Researcher: The target is twitching motility protein PilT, from Bacteroidota.

Target sequence: MRVFIDANILVAVVNKEYPLYTYASRALSWITANRHQPVTTSVSLAITYYFAEKKHGTVSAKERIALLADHLMIADCGKTEVTQAATEKKVKDFEDGLQYFAALNTGCSCLVTENVKDFYFSKIDVLTAKGFLLKVYGERG

Starting nanobody: QLQLVESGGGLVQAGGSMRLSCAASRNFDYMLMGWHRQAPGKQRELVAKISRSSTYYADSVKGRFTISRDNTKNTVYLQMNSLKVEDTAVYYCAALVIFTWDDYWGQGTQVTVSS

The two are predicted to dock like this:
């Protein structure tokens, strides 16, 4: 399956921000270990870079983004997704709209974010990193 | 959880060549693999590193050393050519696990370059 990873999850991983880091790093590791595809956008990576650069400096932040990009699918997020996000009245945060429509159009079955309430309108599962781990380890039979 | 075992070190004449190997106890596709070295009385320094898509070399070894990997053998190599006395050090294999940023280190292998 394809799992979309919100910028706030990527920031927690890159900057080792506890307690979220613990769940976020395990969620990403589970997705890749089980041959699933973690997905993000270039916009999400730009946000991640902004926070990584402030903590680690330019050289280290670029390296961390490059390493993430080796292991993440970068979804298309162009005119189609921009138009969808701009015209969907239920989207309050434009960045969330970009990520949501990129996730849908790339065939993601799930979106992992700490801002679950911002995606109340979602047609796909929206889970926190902790919620994702609970689902995949404690799957309902 | 991850074990790294270096081999291939020893004594070599200046101008000679040597190949170091690092065997990992599991697949390292989700790791940044690298070689570091520590000369007597000096701090450990990065020599080379390799990810899924790119390589990096310290300026002091660029053009003389080549890092490579064989994912089927879970092994990383450091080919060292045109060796200098200044390359004498203990060489360490290192792994950085992507998504956790955990570091793992081997025990090191001695490389001695004689003039």
């Amino acid at each position: 399956m394809r799992v979309f990873i919100d910028a706030n999850i990527l920031v927690a991983v890159v900057n080792k921000e506890y307690p979220l880091y613990t769940y976020a790093s395990r969620a990403l590791s589970w997705i890749t270990a089980n041959r699933h595809q973690p997905v993000t956008t270039s916009v999400s990576l730009a946000i991640t870079y902004y926070f990584a650069e402030k903590k680690h400096g330019t050289v280290s932040a670029k390296e961390r983004i490059a390493l993430l990009a080796d292991h993440l699918m970068i979804a298309d997020c162009g005119k189609t997704e921009v138009t969808q996000a701009a015209t969907e009245k239920k989207v309050k945060d434009f960045e969330d709209g970009l990520q949501y429509f990129a996730a849908l159009n790339t065939g993601c079955s799930c979106l992992v974010t700490e801002n679950v309430k911002d995606f109340y309108f979602s047609k796909i599962d929206v889970l926190t990193a902790k919620g994702f781990l609970l689902k995949v380890y404690g799957e309902r039979g | 959880q991850l074990q790294l075992v270096e081999s291939g070190g020893g004594l070599v004449q200046a101008g000679g060549s040597m190949r170091l190997s690092c065997a990992a106890s599991r697949n390292f596709d989700y790791m940044l693999m690298g070689w570091h070295r520590q000369a007597p009385g000096k701090q450990r320094e990065l020599v080379a590193k390799i990810s899924r898509s790119s390589t990096y070399y310290a300026d002091s070894v660029k053009g003389r050393f080549t890092i490579s990997r064989d994912n089927t053998k879970n092994t990383v190599y450091l080919q060292m050519n045109s060796l200098k006395v200044e390359d004498t050090a203990v060489y360490y294999c290192a792994a950085l696990v992507i998504f956790t940023w955990d570091d793992y280190w081997g025990q090191g292998t001695q490389v001695t370059v004689s003039s």

Modeller: All structures and outcomes here come from comparing computed interfaces, not from measurement.

Researcher: The first trial changes the binder's tyrosine 30 to leucine in CDR1 and arginine 52 to lysine in CDR2. Tyr30 rests against target Thr32 and His71, while Arg52 hydrogen-bonds to target His71 and the Asp70 backbone. What happens?

Modeller: The pair is predicted to improve binding, so it becomes the template, the design that later replacements build on. Leu30 keeps both neighbours, suggesting that an aromatic ring is unnecessary there. Lys52 keeps the backbone bond but not the bond to His71. The contacts don't explain the gain.

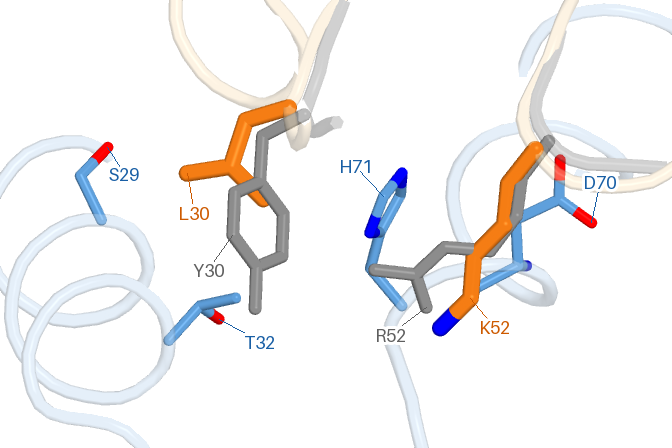
Tyrosine 30 to leucine and arginine 52 to lysine, with old side chains gray, new ones orange, and target residues including Thr32, Asp70 and His71 blue. The close-ups each come from a single predicted structure, whose polar contacts are dashed; the text counts only contacts that most of the models share.

Researcher: What about serine 54 to glycine, isoleucine 98 to threonine and tryptophan 101 to phenylalanine? Ser54 has no lasting contact. In CDR3, Ile98 touches target Leu67 and His71, and Trp101 lies among target Val13, Lys16, Arg64, Leu67 and Leu68.

Modeller: This scores level with the template, which stays. Thr98 keeps the same partners. Phe101 loses tryptophan's hydrogen bond to the target's Val13 backbone, but reaches Val14 and bonds to Lys16 through its own backbone, which may compensate.

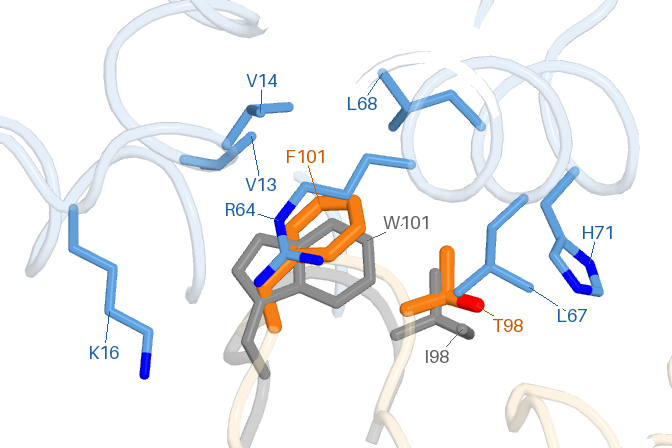
Isoleucine 98 to threonine and tryptophan 101 to phenylalanine, beside target Val13, Val14, Leu67 and His71.

Researcher: And leucine 30 to glutamine with phenylalanine 99 to isoleucine? Leu30 meets target Thr32 and His71, while Phe99, in CDR3, nestles against the target's helical Leu28, Leu68 and His71.

Modeller: That is a far poorer predicted binder. It has no reliable placement, so its contacts can't be read. Losing the ring from a largely hydrophobic patch is a plausible cause, though Gln30 may contribute.

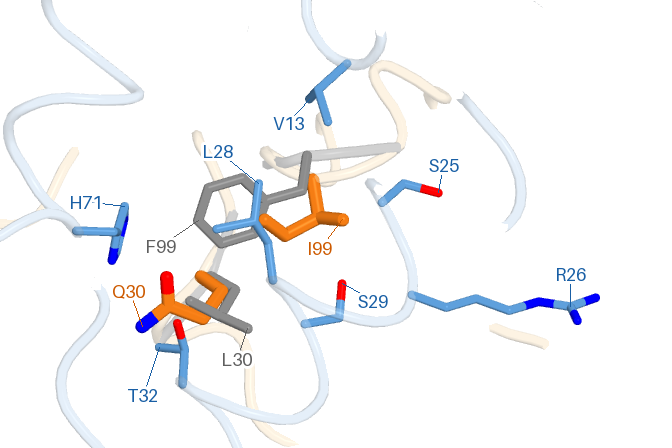
Leucine 30 to glutamine and phenylalanine 99 to isoleucine, overlaid on the template's pose near target Leu28, Thr32 and His71.

Researcher: Next come serine 53 to threonine and, in that same patch, phenylalanine 99 to tryptophan. Ser53 hydrogen-bonds to target Asp70.

Modeller: The variant scores far below the template. Thr53 keeps the bond, and Trp99 touches more of the target, hydrogen-bonding to Thr32. However, binder Leu30, Lys52 and Trp101 each lose a contact, so the larger ring may disturb the surrounding fit.

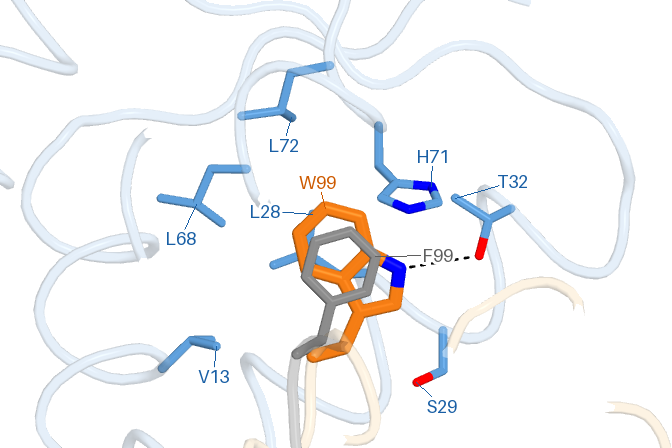
Phenylalanine 99 to tryptophan, among target Leu28, Thr32, Leu68 and His71.

Researcher: How about methionine 33 to isoleucine, isoleucine 98 to alanine and tryptophan 101 to methionine? Met33 has no stable contact, Ile98 meets target Leu67 and His71, and Trp101 sits by target Val13, Arg64 and Leu68.

Modeller: This is expected to be a stronger binder, and all three replacements enter the template. Ala98 keeps both partners, and Ile33 stays off the interface. Met101 fits against target Val13, Val14, Arg64 and Leu68, its backbone bonding to Lys16. Binder Leu32 and Leu96 gain contacts, so slimmer side chains may let the surfaces settle together, though no single replacement can be credited.

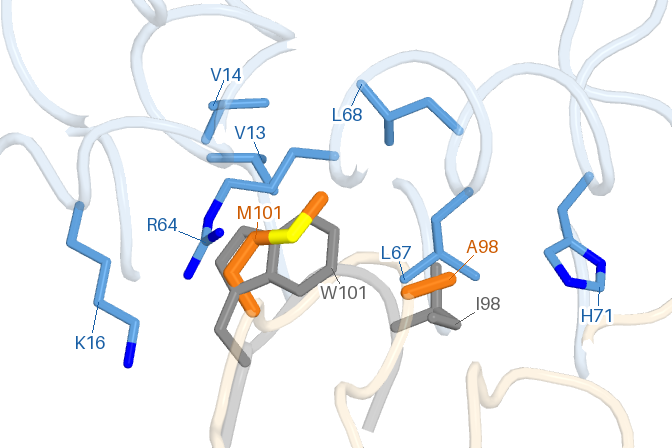
Isoleucine 98 to alanine and tryptophan 101 to methionine, with target Val13, Val14, Arg64 and Leu67.

Researcher: Now take aspartate 29 to glutamate, serine 51 to arginine and aspartate 102 to asparagine. Asp29 has a backbone hydrogen bond with target His71, Ser51 bonds to target Asp70, and Asp102 forms a salt bridge with target Lys16.

Modeller: The set is predicted to be neutral and isn't kept. Arg51 touches target Ala66 and forms a salt bridge with Asp70, but Asn102 has only a hydrogen bond to Lys16, and Glu29 just grazes His71. Gains and losses may cancel.

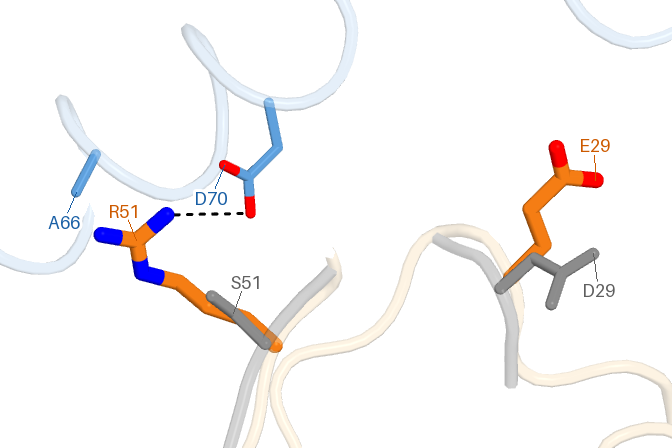
Serine 51 to arginine and aspartate 29 to glutamate, with target Ala66 and Asp70.

Researcher: What if aspartate 29 to glutamate comes with serine 51 to threonine and phenylalanine 99 to leucine? The first two positions face target His71 and Asp70, and Phe99 now touches target Leu28, Thr32, Leu68, His71 and Leu72.

Modeller: That is predicted to impair binding severely. Thr51 keeps its bond and Glu29 again grazes His71, but Leu99 reaches only Leu28 and Thr32. Leucine probably cannot span the patch as the flat ring does.

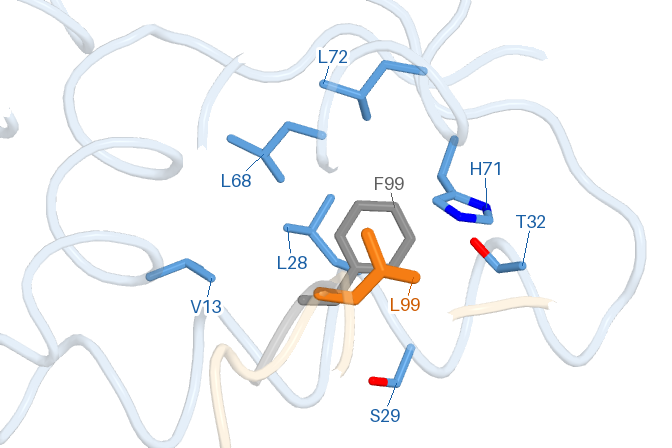
Phenylalanine 99 to leucine, amid target Leu28, Thr32, Leu68, His71 and Leu72.

Researcher: And serine 51 to arginine with tyrosine 56 to aspartate? Ser51 bonds to target Asp70, while Tyr56 has no regular partner on the target.

Modeller: Predicted binding is about unchanged, and the template stands. Arg51 again pairs with Asp70, Asp56 makes no lasting contact, and binder Ala98 loses target His71. An added salt bridge apparently guarantees no gain.

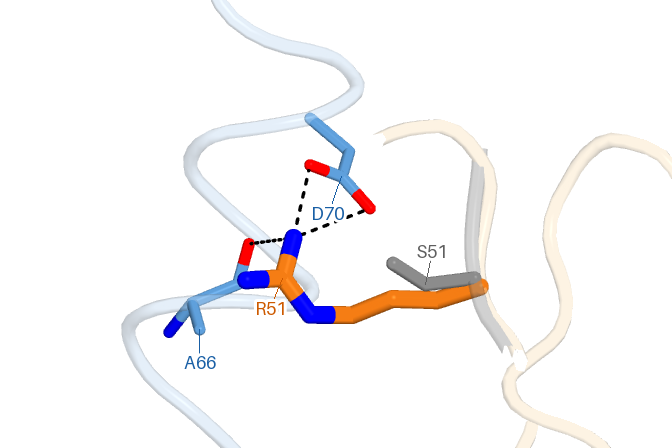
Serine 51 to arginine, beside target Ala66 and Asp70.

Researcher: What follows from leucine 32 to isoleucine and phenylalanine 99 to serine? Leu32 leans on target Glu63 and Leu67, and Phe99 fills its leucine-rich patch.

Modeller: A much weaker binder is expected. Ile32 keeps both contacts. Ser99 touches target Leu28 and hydrogen-bonds to Ser29, but leaves the rest of the patch. A small polar group is probably a poor exchange for that hydrophobic coverage.

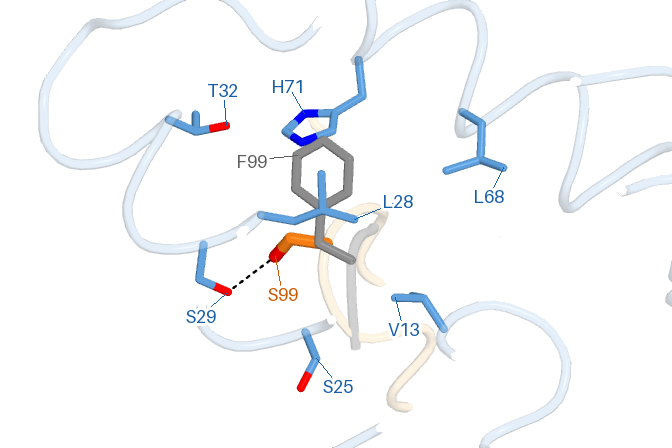
Phenylalanine 99 to serine, near target Leu28, Ser29, Leu68 and His71.

Researcher: Consider leucine 30 to asparagine and alanine 98 to tryptophan. Both old residues touch target His71, with Leu30 also on Thr32 and Ala98 on Leu67.

Modeller: This scores about the same as the template and isn't carried forward. Trp98 spreads into the leucine-rich patch and bonds to target Thr32, while Asn30 hardly reaches the target and binder Phe99 loses target Leu28. The two rings may compete for one surface.

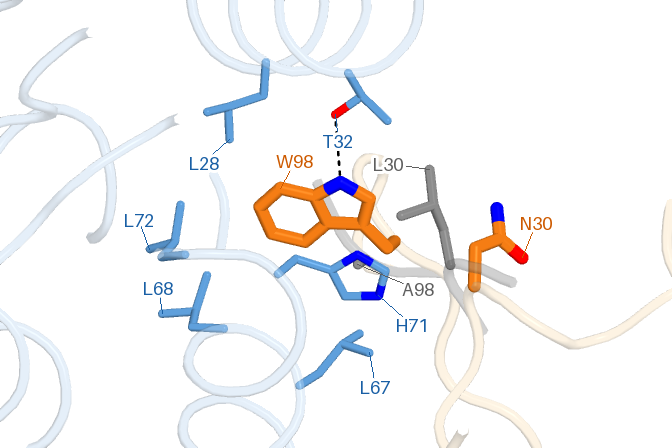
Leucine 30 to asparagine and alanine 98 to tryptophan, with target Leu28, Thr32, Leu67 and His71.

Researcher: How do aspartate 29 to proline, serine 51 to asparagine and lysine 52 to arginine fare? Asp29 has its backbone bond with target His71, Ser51 bonds to target Asp70, and Lys52 lies against both.

Modeller: Together they are predicted to be deleterious. Asn51 still bonds to Asp70 and Arg52 adds a bond to His71, but Pro29 loses contact. Proline lacks an amide hydrogen and restricts the backbone, which may not suit this loop.

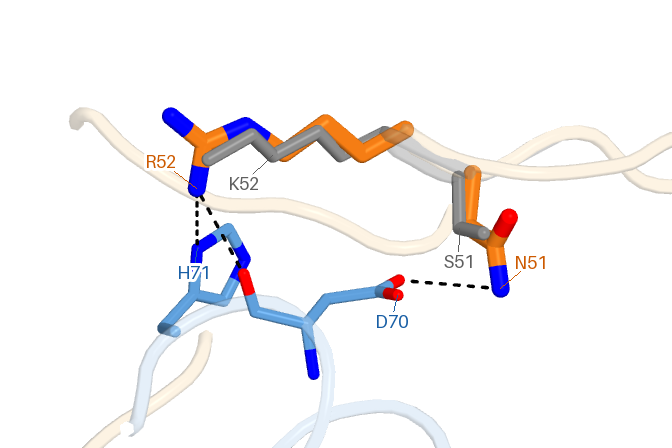
Serine 51 to asparagine and lysine 52 to arginine, facing target Asp70 and His71.

Researcher: And threonine 100 to aspartate with methionine 101 to phenylalanine? Their backbones bond to target Tyr21 and Lys16 respectively, and Met101 sits by target Val13 and Val14.

Modeller: The pair scores far below the template. Asp100 keeps its bond, while Phe101 keeps the packing but loses the Lys16 bond. Phe101 appears tolerated in the second trial, so the new charge at 100 may be responsible, although the templates differ.

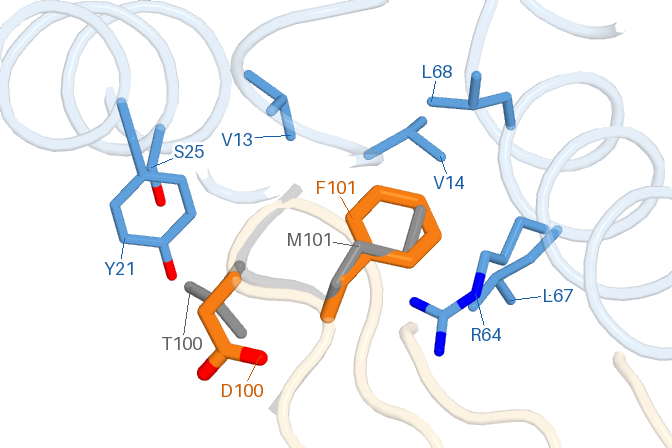
Threonine 100 to aspartate and methionine 101 to phenylalanine, near target Val13, Val14, Tyr21 and Arg64.

Researcher: What about phenylalanine 28 to isoleucine, serine 51 to arginine and serine 54 to glycine? Only Ser51 consistently contacts the target, at Asp70.

Modeller: This is a better predicted binder and becomes the template. Arg51 touches target Ala66 and forms the Asp70 salt bridge, while Ile28 and Gly54 make no lasting contact. The other trials introducing Arg51 are neutral, so contacts alone don't explain this. The accompanying replacements may affect loop shape.

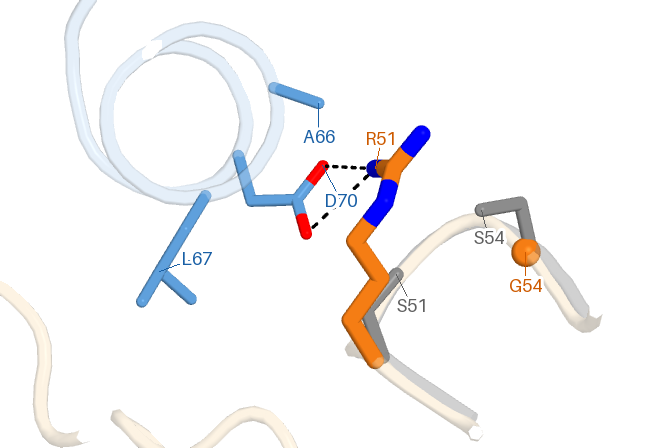
Serine 51 to arginine and serine 54 to glycine, by target Ala66, Leu67 and Asp70.

Researcher: Next are leucine 32 to aspartate, valine 97 to isoleucine and aspartate 102 to proline. Leu32 contacts target Glu63 and Leu67, Val97 brushes that same leucine, and Asp102 pairs with target Lys16.

Modeller: They are predicted to be strongly deleterious, leaving no trustworthy pose. Asp32 would put a negative charge near Glu63, and Pro102 cannot form the salt bridge. Either could be costly.

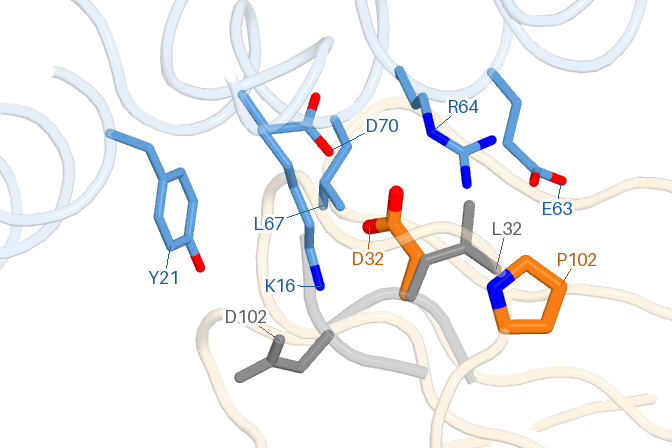
Leucine 32 to aspartate and aspartate 102 to proline, overlaid on the template's pose near target Lys16, Glu63 and Leu67.

Researcher: And aspartate 29 to threonine, arginine 51 to glutamate and methionine 101 to isoleucine? Asp29 now only skims target His71, Arg51 pairs with target Asp70, and Met101 lies among target Val13, Val14, Arg64 and Leu68.

Modeller: This is expected to be a far weaker binder, and its placement is uncertain. Glu51 would likely repel Asp70, and branched isoleucine may fit less well than flexible methionine, but the effects can't be separated.

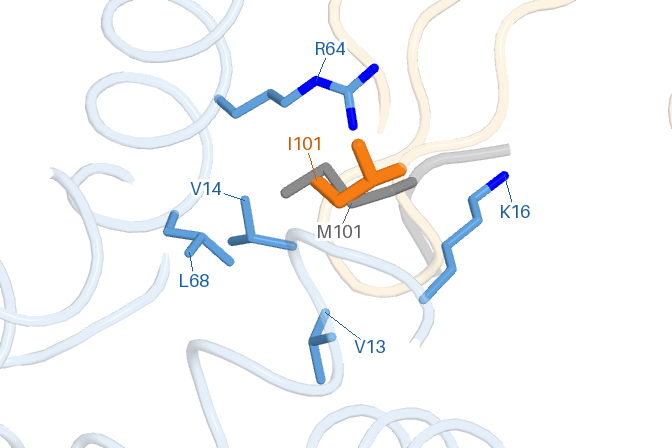
Methionine 101 to isoleucine, with target Val13, Val14, Arg64 and Leu68.

Researcher: What of alanine 98 to glutamine and phenylalanine 99 to leucine? Ala98 touches target Leu67, and Phe99 meets target Leu28, Leu68, His71 and Leu72.

Modeller: The pair is predicted to impair binding greatly, and no dependable pose emerges. Position 98 accepts varied side chains in other trials, so losing the ring at 99 is the likelier cause.

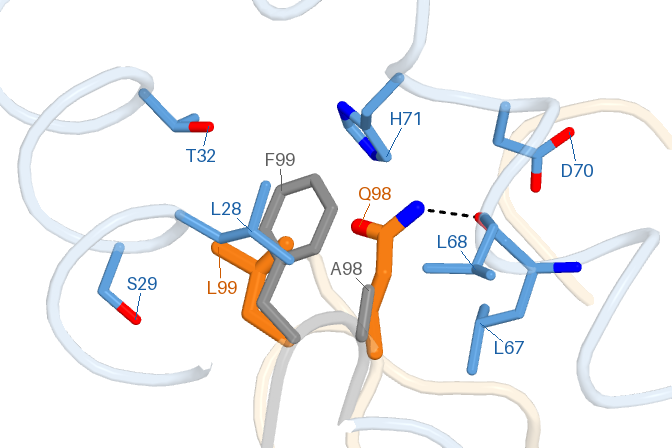
Alanine 98 to glutamine and phenylalanine 99 to leucine, near target Leu28, Leu67, Leu68 and His71.

Researcher: Which design is best overall?

Modeller: The template from the thirteenth trial, a far better predicted binder than the start, with a confidently modelled interface. It carries Ile28, Leu30, Ile33, Arg51, Lys52, Gly54, Ala98 and Met101.

Its sequence: QLQLVESGGGLVQAGGSMRLSCAASRNIDLMLIGWHRQAPGKQRELVAKIRKSGTYYADSVKGRFTISRDNTKNTVYLQMNSLKVEDTAVYYCAALVAFTMDDYWGQGTQVTVSS

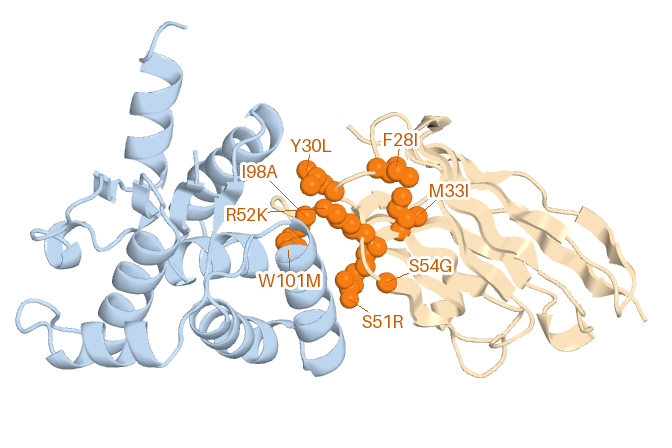
The final complex, with the target pale blue, the binder pale orange and side chains that differ from the start as orange spheres.

Researcher: What does this target want from a binder?

Modeller: The predictions favor a hydrophobic centre against the target's helices: phenylalanine at binder position 99 on target Leu28, Leu68, His71 and Leu72, and methionine at 101 by target Val13 and Val14. Binder leucines at 30, 32 and 96 extend the packing, while alanine suffices at 98.

Around that centre they favor polar partners: binder Arg51, Lys52 and Ser53 at target Asp70, binder Lys49 at target Glu63, binder Asp102 at target Lys16, and the binder's Thr100 backbone at target Tyr21.

Above all, they argue against replacing Phe99, since every variant lacking it scores far below its template. More tentatively, because these replacements never come alone, they disfavor acidic side chains at binder positions 32, 51 and 100, and proline at 29 or 102.